A tryptophan near the target's C terminus offered binders both a broad ring to lean on and a hydrogen-bond donor. The target, a Pseudomonas solute-binding protein family 3/N-terminal domain-containing protein (possibly one domain of it), also presented nonpolar helical surfaces and a pairable strand. All structures and outcomes here were computed, not measured.

Target sequence: METNRGTGFFTRPSLVEQALTRWFLFSLSERPIWLNSLDDARQYHIATVKQDVGEQYMMAHGFQVGKELQSSSMYENTYRKLKVDHVELWISNELNAIHLMRKNGDDPEMTMVRSLPLPELSSEEGLYMAFSPATPDATVERFRAELDRIKQDGTYHAIVKKWLQGPSH

Starting minibinder, 77 residues: RSRFSEEEAARIIASAERMVARLAELEASGELTEEAEEELEEFDEDDPYDVRFDPRGASVADFRLLLELAQEVLLGA

Structure prediction before any mutation:
Amino acid sequence: METNRGTGFFTRPSLVEQALTRWFLFSLSERPIWLNSLDDARQYHIATVKQDVGEQYMMAHGFQVGKELQSSSMYENTYRKLKVDHVELWISNELNAIHLMRKNGDDPEMTMVRSLPLPELSSEEGLYMAFSPATPDATVERFRAELDRIKQDGTYHAIVKKWLQGPSH
Amino acid sequence: RSRFSEEEAARIIASAERMVARLAELEASGELTEEAEEELEEFDEDDPYDVRFDPRGASVADFRLLLELAQEVLLGA
């Protein structure tokens, strides 16, 4: 039996790419690291989530779990490792990083350093929604058309910006 | 005005809301396993209003963004 990982979900004709998000290697502002290239990161330990796209990206570039990469089964553990200086860097998408920092009572603007942007990962990995096979094609196409419209009129970008800034509490 | 009927929008949004709630439960309990991800991807194949978000590489925050974008598309301005 073939799993849906990486093949089944993305081959559905009803798949809609809703959003793109940016990926970075992050460090903490209290121990900031500024990188000029991915190779500069090889001297550090990097928190990853087991088998997610970030870990796969790092492994595709020659990083190894148990060497540079410290893999966790849960996203929450990656930020915790960074906070306690168990790793120096953390690979994550920007929205997830902001969410986890806030969940832990930290202000992302005061806490995170975007040590290295990862433009290849940012341009290739979207956030997707799929409709049931029972959904009429016309419904899916109306959704795509309206999604495209809000991307063109600035509404999409305002929503994404709001989530990146997050609620102030 | 929305390009979707009120019923159509509400049912799709309810489906997406169930995914967000379920992912939030799994993250909070530490039970977001490969089996749980497979559960999140399974459709009710007879429900034309059923939707799924891709859980791989995604957190609750990502799902909440996707839900708001879906709400904006479905309910309109």

The binder paired its strand with target Y128 and A130 and laid its third helix across target F143, I159 and that tryptophan, W163. Each trial altered the incumbent, the best design so far. Substituted residues are always the binder's, and their contact partners the target's.

## Trial 1: Positions 49, 57, 64

Y49→L and G57→K changed loop residues that grazed T135 and the V53 region, respectively; R64→Q changed a helical residue resting on W163. Predicted binding was essentially unchanged, and the starting design stayed. K57 formed a salt bridge with E125, but binder D54 lost its backbone bond to Y128, perhaps cancelling the gain.

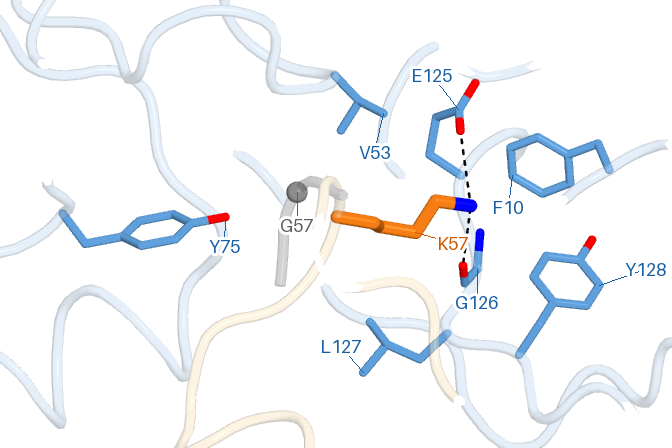
G57→K near target V53, E125 and G126, with the old residue gray, the new orange and target residues blue. Here and below, any dashes link polar atoms that lie close in one sampled model; the discussion ignores those that don't recur across predictions.

## Trial 2: Positions 34, 56, 69

The substitutions were E34→D, R56→T and L69→Y. E34 had no lasting partner, R56 hydrogen-bonded to N4's backbone, and L69, in the third helix, lay against Y156 and I159. The variant came out behind in the prediction. Y69 added a bond to Y156's backbone, but T56 lost the N4 bond. That loss or tyrosine's bulk may have been responsible.

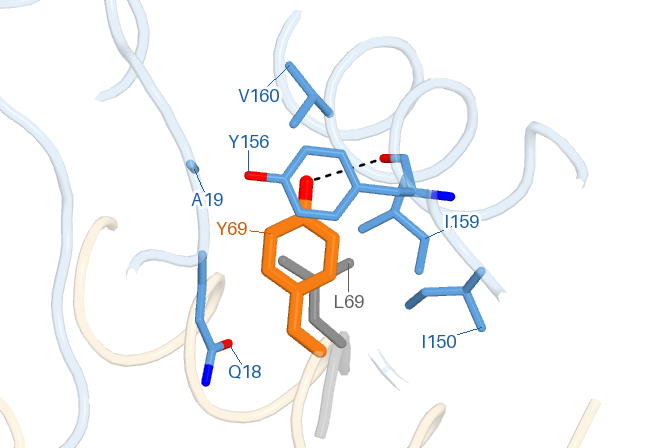
L69→Y beside target Q18, Y156 and I159.

## Trial 3: Positions 54, 60, 64

D54→Y replaced a strand residue touching F9, F10 and Y128, V60→T one without steady contacts, and R64→W a neighbor of W163. The set was predicted to be harmless but was not kept. Y54 traded the phenylalanines for packing against Y128, and W64 added H99. Backbone pairing survived, which may explain the tolerance.

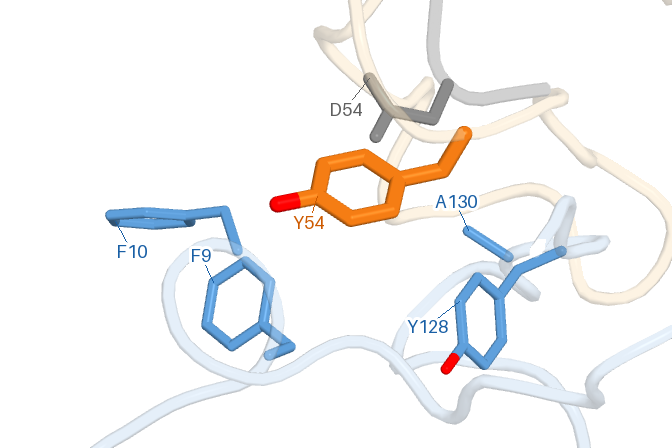
D54→Y with target F9, F10, Y128 and A130.

## Trial 4: Positions 44, 66, 70

D44→E altered a loop residue bonded to S132. In the third helix, L66→F and A70→I enlarged residues touching Q18 and L127, and F143, respectively. Predicted affinity decreased. Both larger side chains reached M129, but the hydrogen bonds from positions 44 and 66 disappeared, suggesting that added nonpolar contact came at the expense of fit.

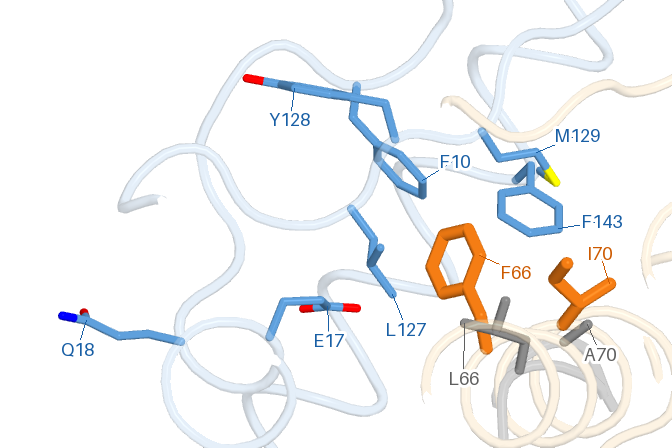
L66→F and A70→I near target L127, M129 and F143.

## Trial 5: Positions 12, 51, 66

I12→V, V51→E and L66→Y came together. I12 had skimmed F131, strand residue V51 had covered M129 and F131, and L66 had met Q18 and L127. The predicted effect was negative. The binder shifted, E51 left both partners, and Y66 met V16 instead. A carboxylate probably suited valine's nonpolar patch poorly, though tyrosine could also have interfered.

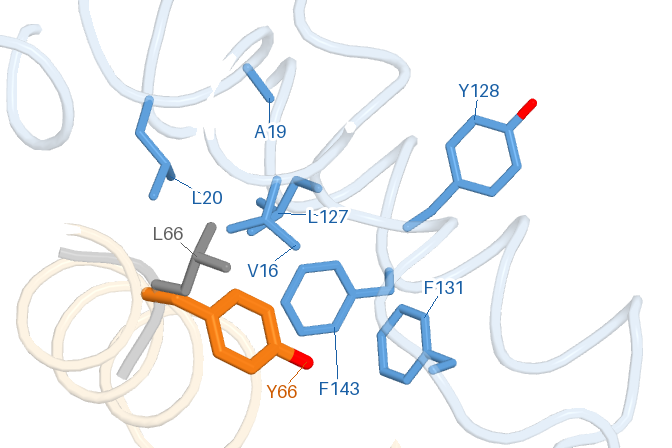
L66→Y among target V16, L20 and L127.

## Trial 6: Positions 30, 68, 69

G30→F, E68→F and L69→W introduced three rings. G30 had brushed M74, E68 had made a salt bridge with K162 and a hydrogen bond to W163, and L69 had touched Y156 and I159. Predicted binding was sharply reduced. F68 could make neither polar interaction. W69 reached A19, L147 and I150, but binder A61 and L65 each lost a contact, as though bulk had displaced the helix.

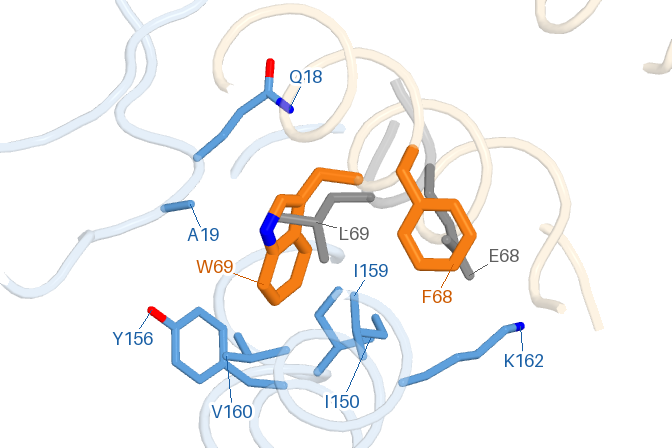
L69→W and E68→F near target Y156, I159 and K162.

## Trial 7: Positions 8, 27, 66

E8→Y and E27→K changed the first helix, where E8 paired with R142 and E27 grazed M74 and H99; L66→W replaced the leucine against Q18 and L127. The combination was predicted to be harmful. Y8 found T139 and W66 found M129 and F143, apparently too little to repay the lost salt bridge and backbone bonds to R142, S132 and Y128.

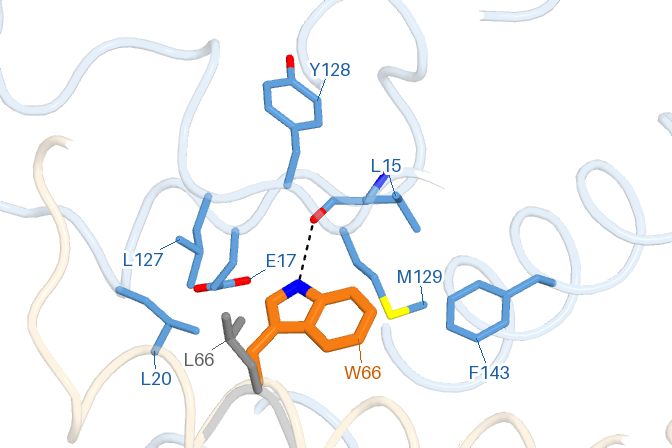
L66→W with target L127, M129 and F143.

## Trial 8: Positions 52, 59, 70

R52→S, S59→L and A70→L affected a backbone pairing with A130, a loop hydrogen bond to N96 and a contact with F143, respectively. This design came out behind in the prediction. S52 preserved the pairing, L59 reached Y75 without the N96 bond, and L70 reached M129. The missing hydroxyl or crowding at position 70 were plausible causes.

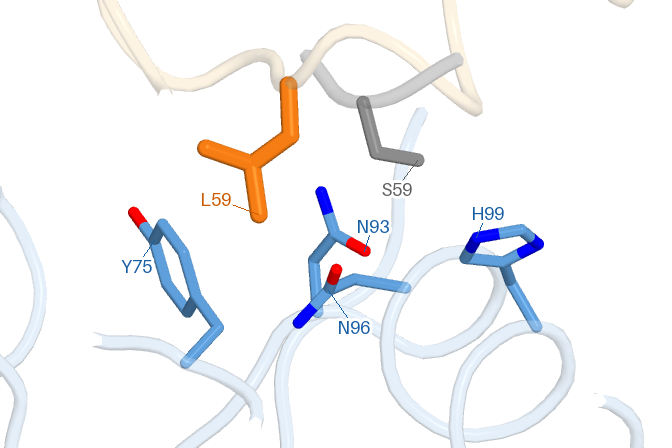
S59→L beside target Y75 and N96.

## Trial 9: Positions 44, 69, 72

L69→Y returned at the Y156 and I159 contact, with D44→N at the S132 bond and E72→M against I150, T155 and I159. Predicted binding was reduced. M72 kept its neighbors, while N44 lost its bond. Y69 touched V160 as binder L65 lost that contact, hinting at competition for space.

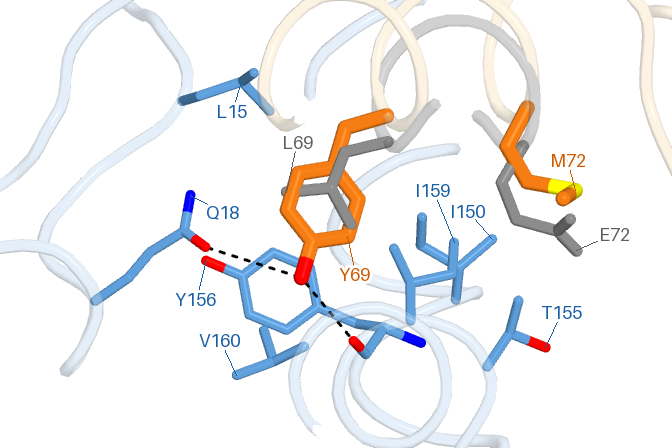
L69→Y and E72→M near target I150, Y156, I159 and V160.

## Trial 10: Positions 12, 55, 64

The substitutions were I12→L, marginally touching F131; P55→G, just past the strand and without a stable partner; and R64→L, against W163. Predicted affinity increased, and all three entered the incumbent. L64 stayed on W163, G55 brushed G126 and L127, and binder G57 gained a backbone bond to N93. A more flexible loop or a nonpolar partner for tryptophan may have helped; neither was tested alone.

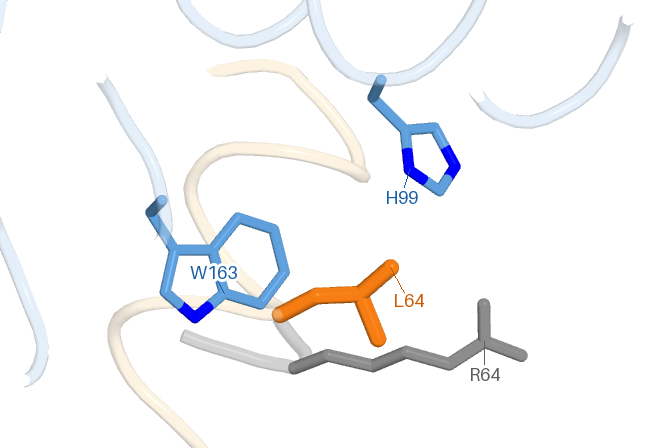
R64→L with target H99 and W163.

## Trial 11: Positions 54, 59, 62

D54→R, S59→T and D62→H followed. In the incumbent, D54 paired with Y128, S59 touched N96, and D62, early in the third helix, bonded to N93 beside L95 and L127. Predicted binding was improved, making this the incumbent. R54 added A130, T59 added Y75, and H62 kept the N93 bond while gaining one to L20's backbone. Histidine's ring plausibly suited this mixed polar and nonpolar spot, though its share was not isolated.

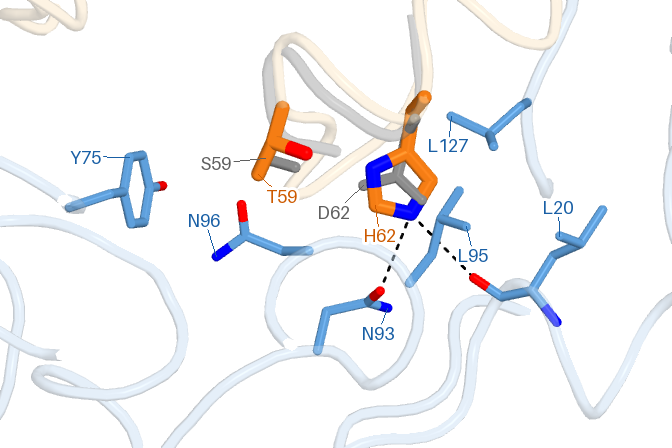
D62→H and S59→T among target L20, Y75, N93 and N96.

## Trial 12: Positions 3, 52, 53

R3→P replaced a loop arginine salt-bridged to E146, while R52→A and F53→L trimmed strand residues meeting A130 and M129. The predicted effect was negative. Both strand contacts persisted, and P3 still touched E146 without the charge pairing. Since another uncharged residue, methionine, was tolerated at position 3, proline's rigidity or the smaller strand side chains seemed likelier causes.

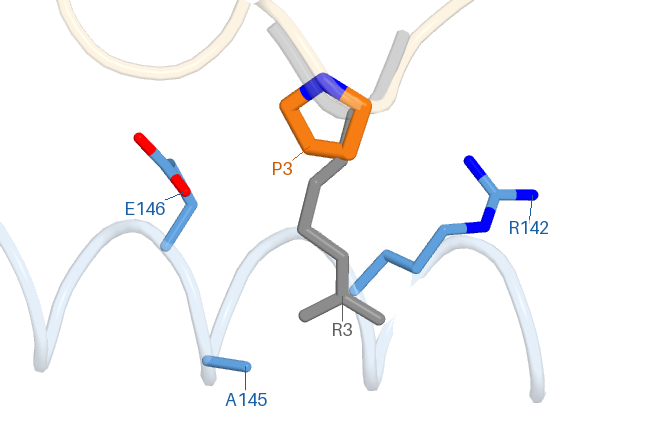
R3→P beside target R142 and E146.

## Trial 13: Positions 46, 66, 72

D46→T changed a loop residue grazing A134, L66→M one now against F9 and L127, and E72→R one against I150, T155 and I159. Predicted affinity held about level, so the incumbent remained. M66 added Y128, while R72 lost I150. Flexible methionine, close to leucine in size, probably fitted more easily than the rings had.

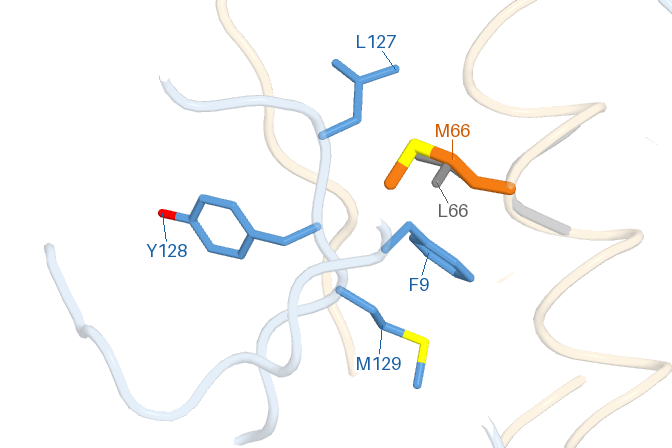
L66→M with target F9, L127 and Y128.

## Trial 14: Positions 46, 58, 70

D46→L and A58→F altered loop residues lightly touching A134 and L127, and A70→W enlarged the alanine facing F143. Together they were predicted to be harmful. F58 spread over F10, G126 and L127, and W70 added F9, M129 and F131, while binder D44 lost its S132 bond. The contacts explained little, although crowding would fit the earlier enlargements at position 70.

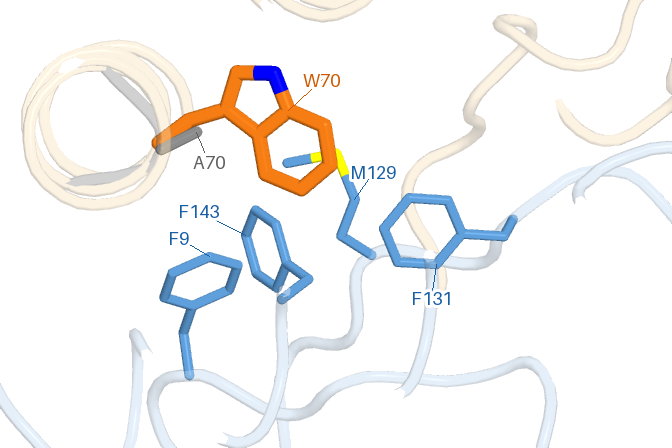
A70→W among target F9, M129, F131 and F143.

## Trial 15: Positions 43, 54, 66

F43→P, R54→M and L66→P were combined. Loop residue F43 had spanned A130 to P133, R54 had met Y128 and A130, and L66 had touched F9 and L127. The variant came out far behind in the prediction. M54 maintained strand pairing, but P43 covered less and binder H62 lost its L20 bond. Lacking an amide hydrogen, P66 probably disturbed the helix.

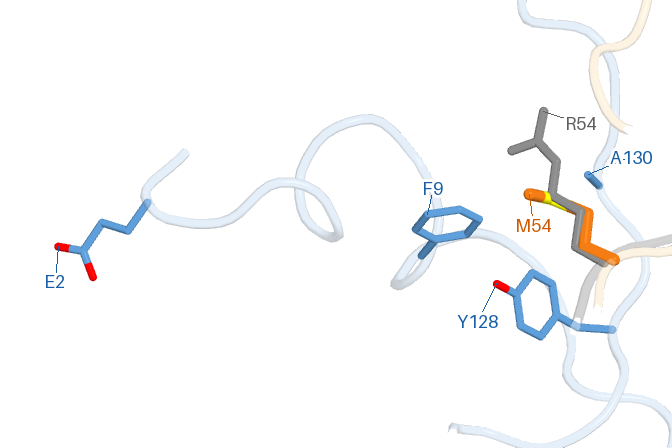
R54→M near target Y128 and A130.

## Trial 16: Positions 3, 45, 72

R3→M replaced the charged partner of E146, E45→D shortened a loop residue on P133, and E72→R reversed a charge beside I150, T155 and I159. Predicted binding was about the same, and the incumbent stood. M3 kept its backbone bond to R142 and still touched E146, D45 loosened from P133, and R72 left I150. The salt bridge thus seemed dispensable.

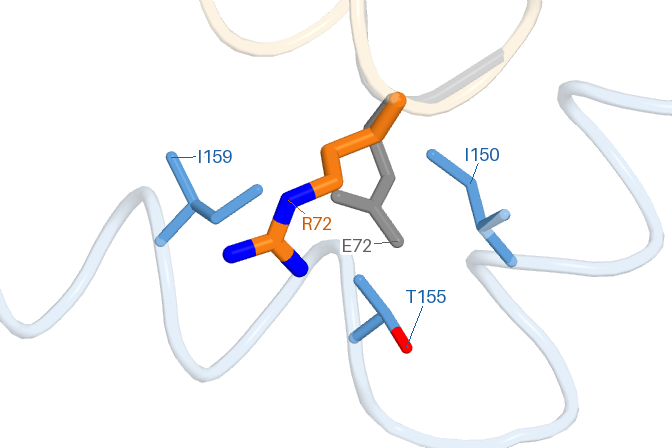
E72→R beside target I150, T155 and I159.

## What the predictions favored

The best design came from trial 11, carried I12→L, D54→R, P55→G, S59→T, D62→H and R64→L, and came out far ahead of the start in the prediction.

Final sequence: RSRFSEEEAARLIASAERMVARLAELEASGELTEEAEEELEEFDEDDPYDVRFRGRGATVAHFLLLLELAQEVLLGA

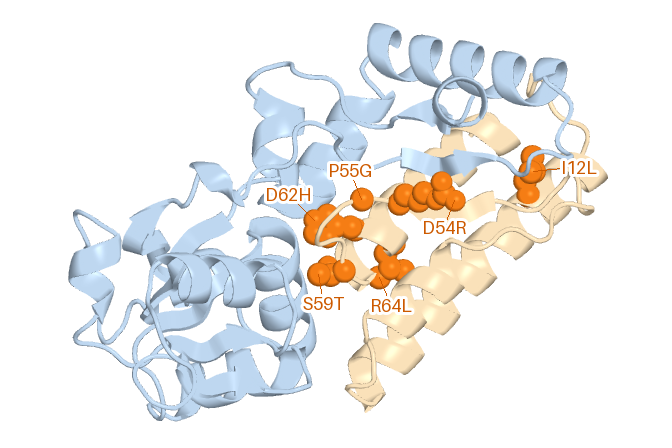
The final complex, with the target pale blue, the binder pale orange and substituted side chains as orange spheres.

Because substitutions came in groups, individual preferences remained inferences. The predictions favored a binder strand paired through positions 52 and 54 with target A130 and Y128, supported by nonpolar binder residues F43, V51 and F53 and followed by glycine at 55 and a small hydroxyl side chain at 59.

Along the third helix, they favored histidine at 62, leucines at 64, 65 and 69, leucine or methionine at 66, and alanine at 70, with glutamate at 68 facing target K162 and W163. Designs fared worse with aromatics at 66 or 69, larger residues at 70, a negative charge at 51 or proline within this helix, even when they made new contacts.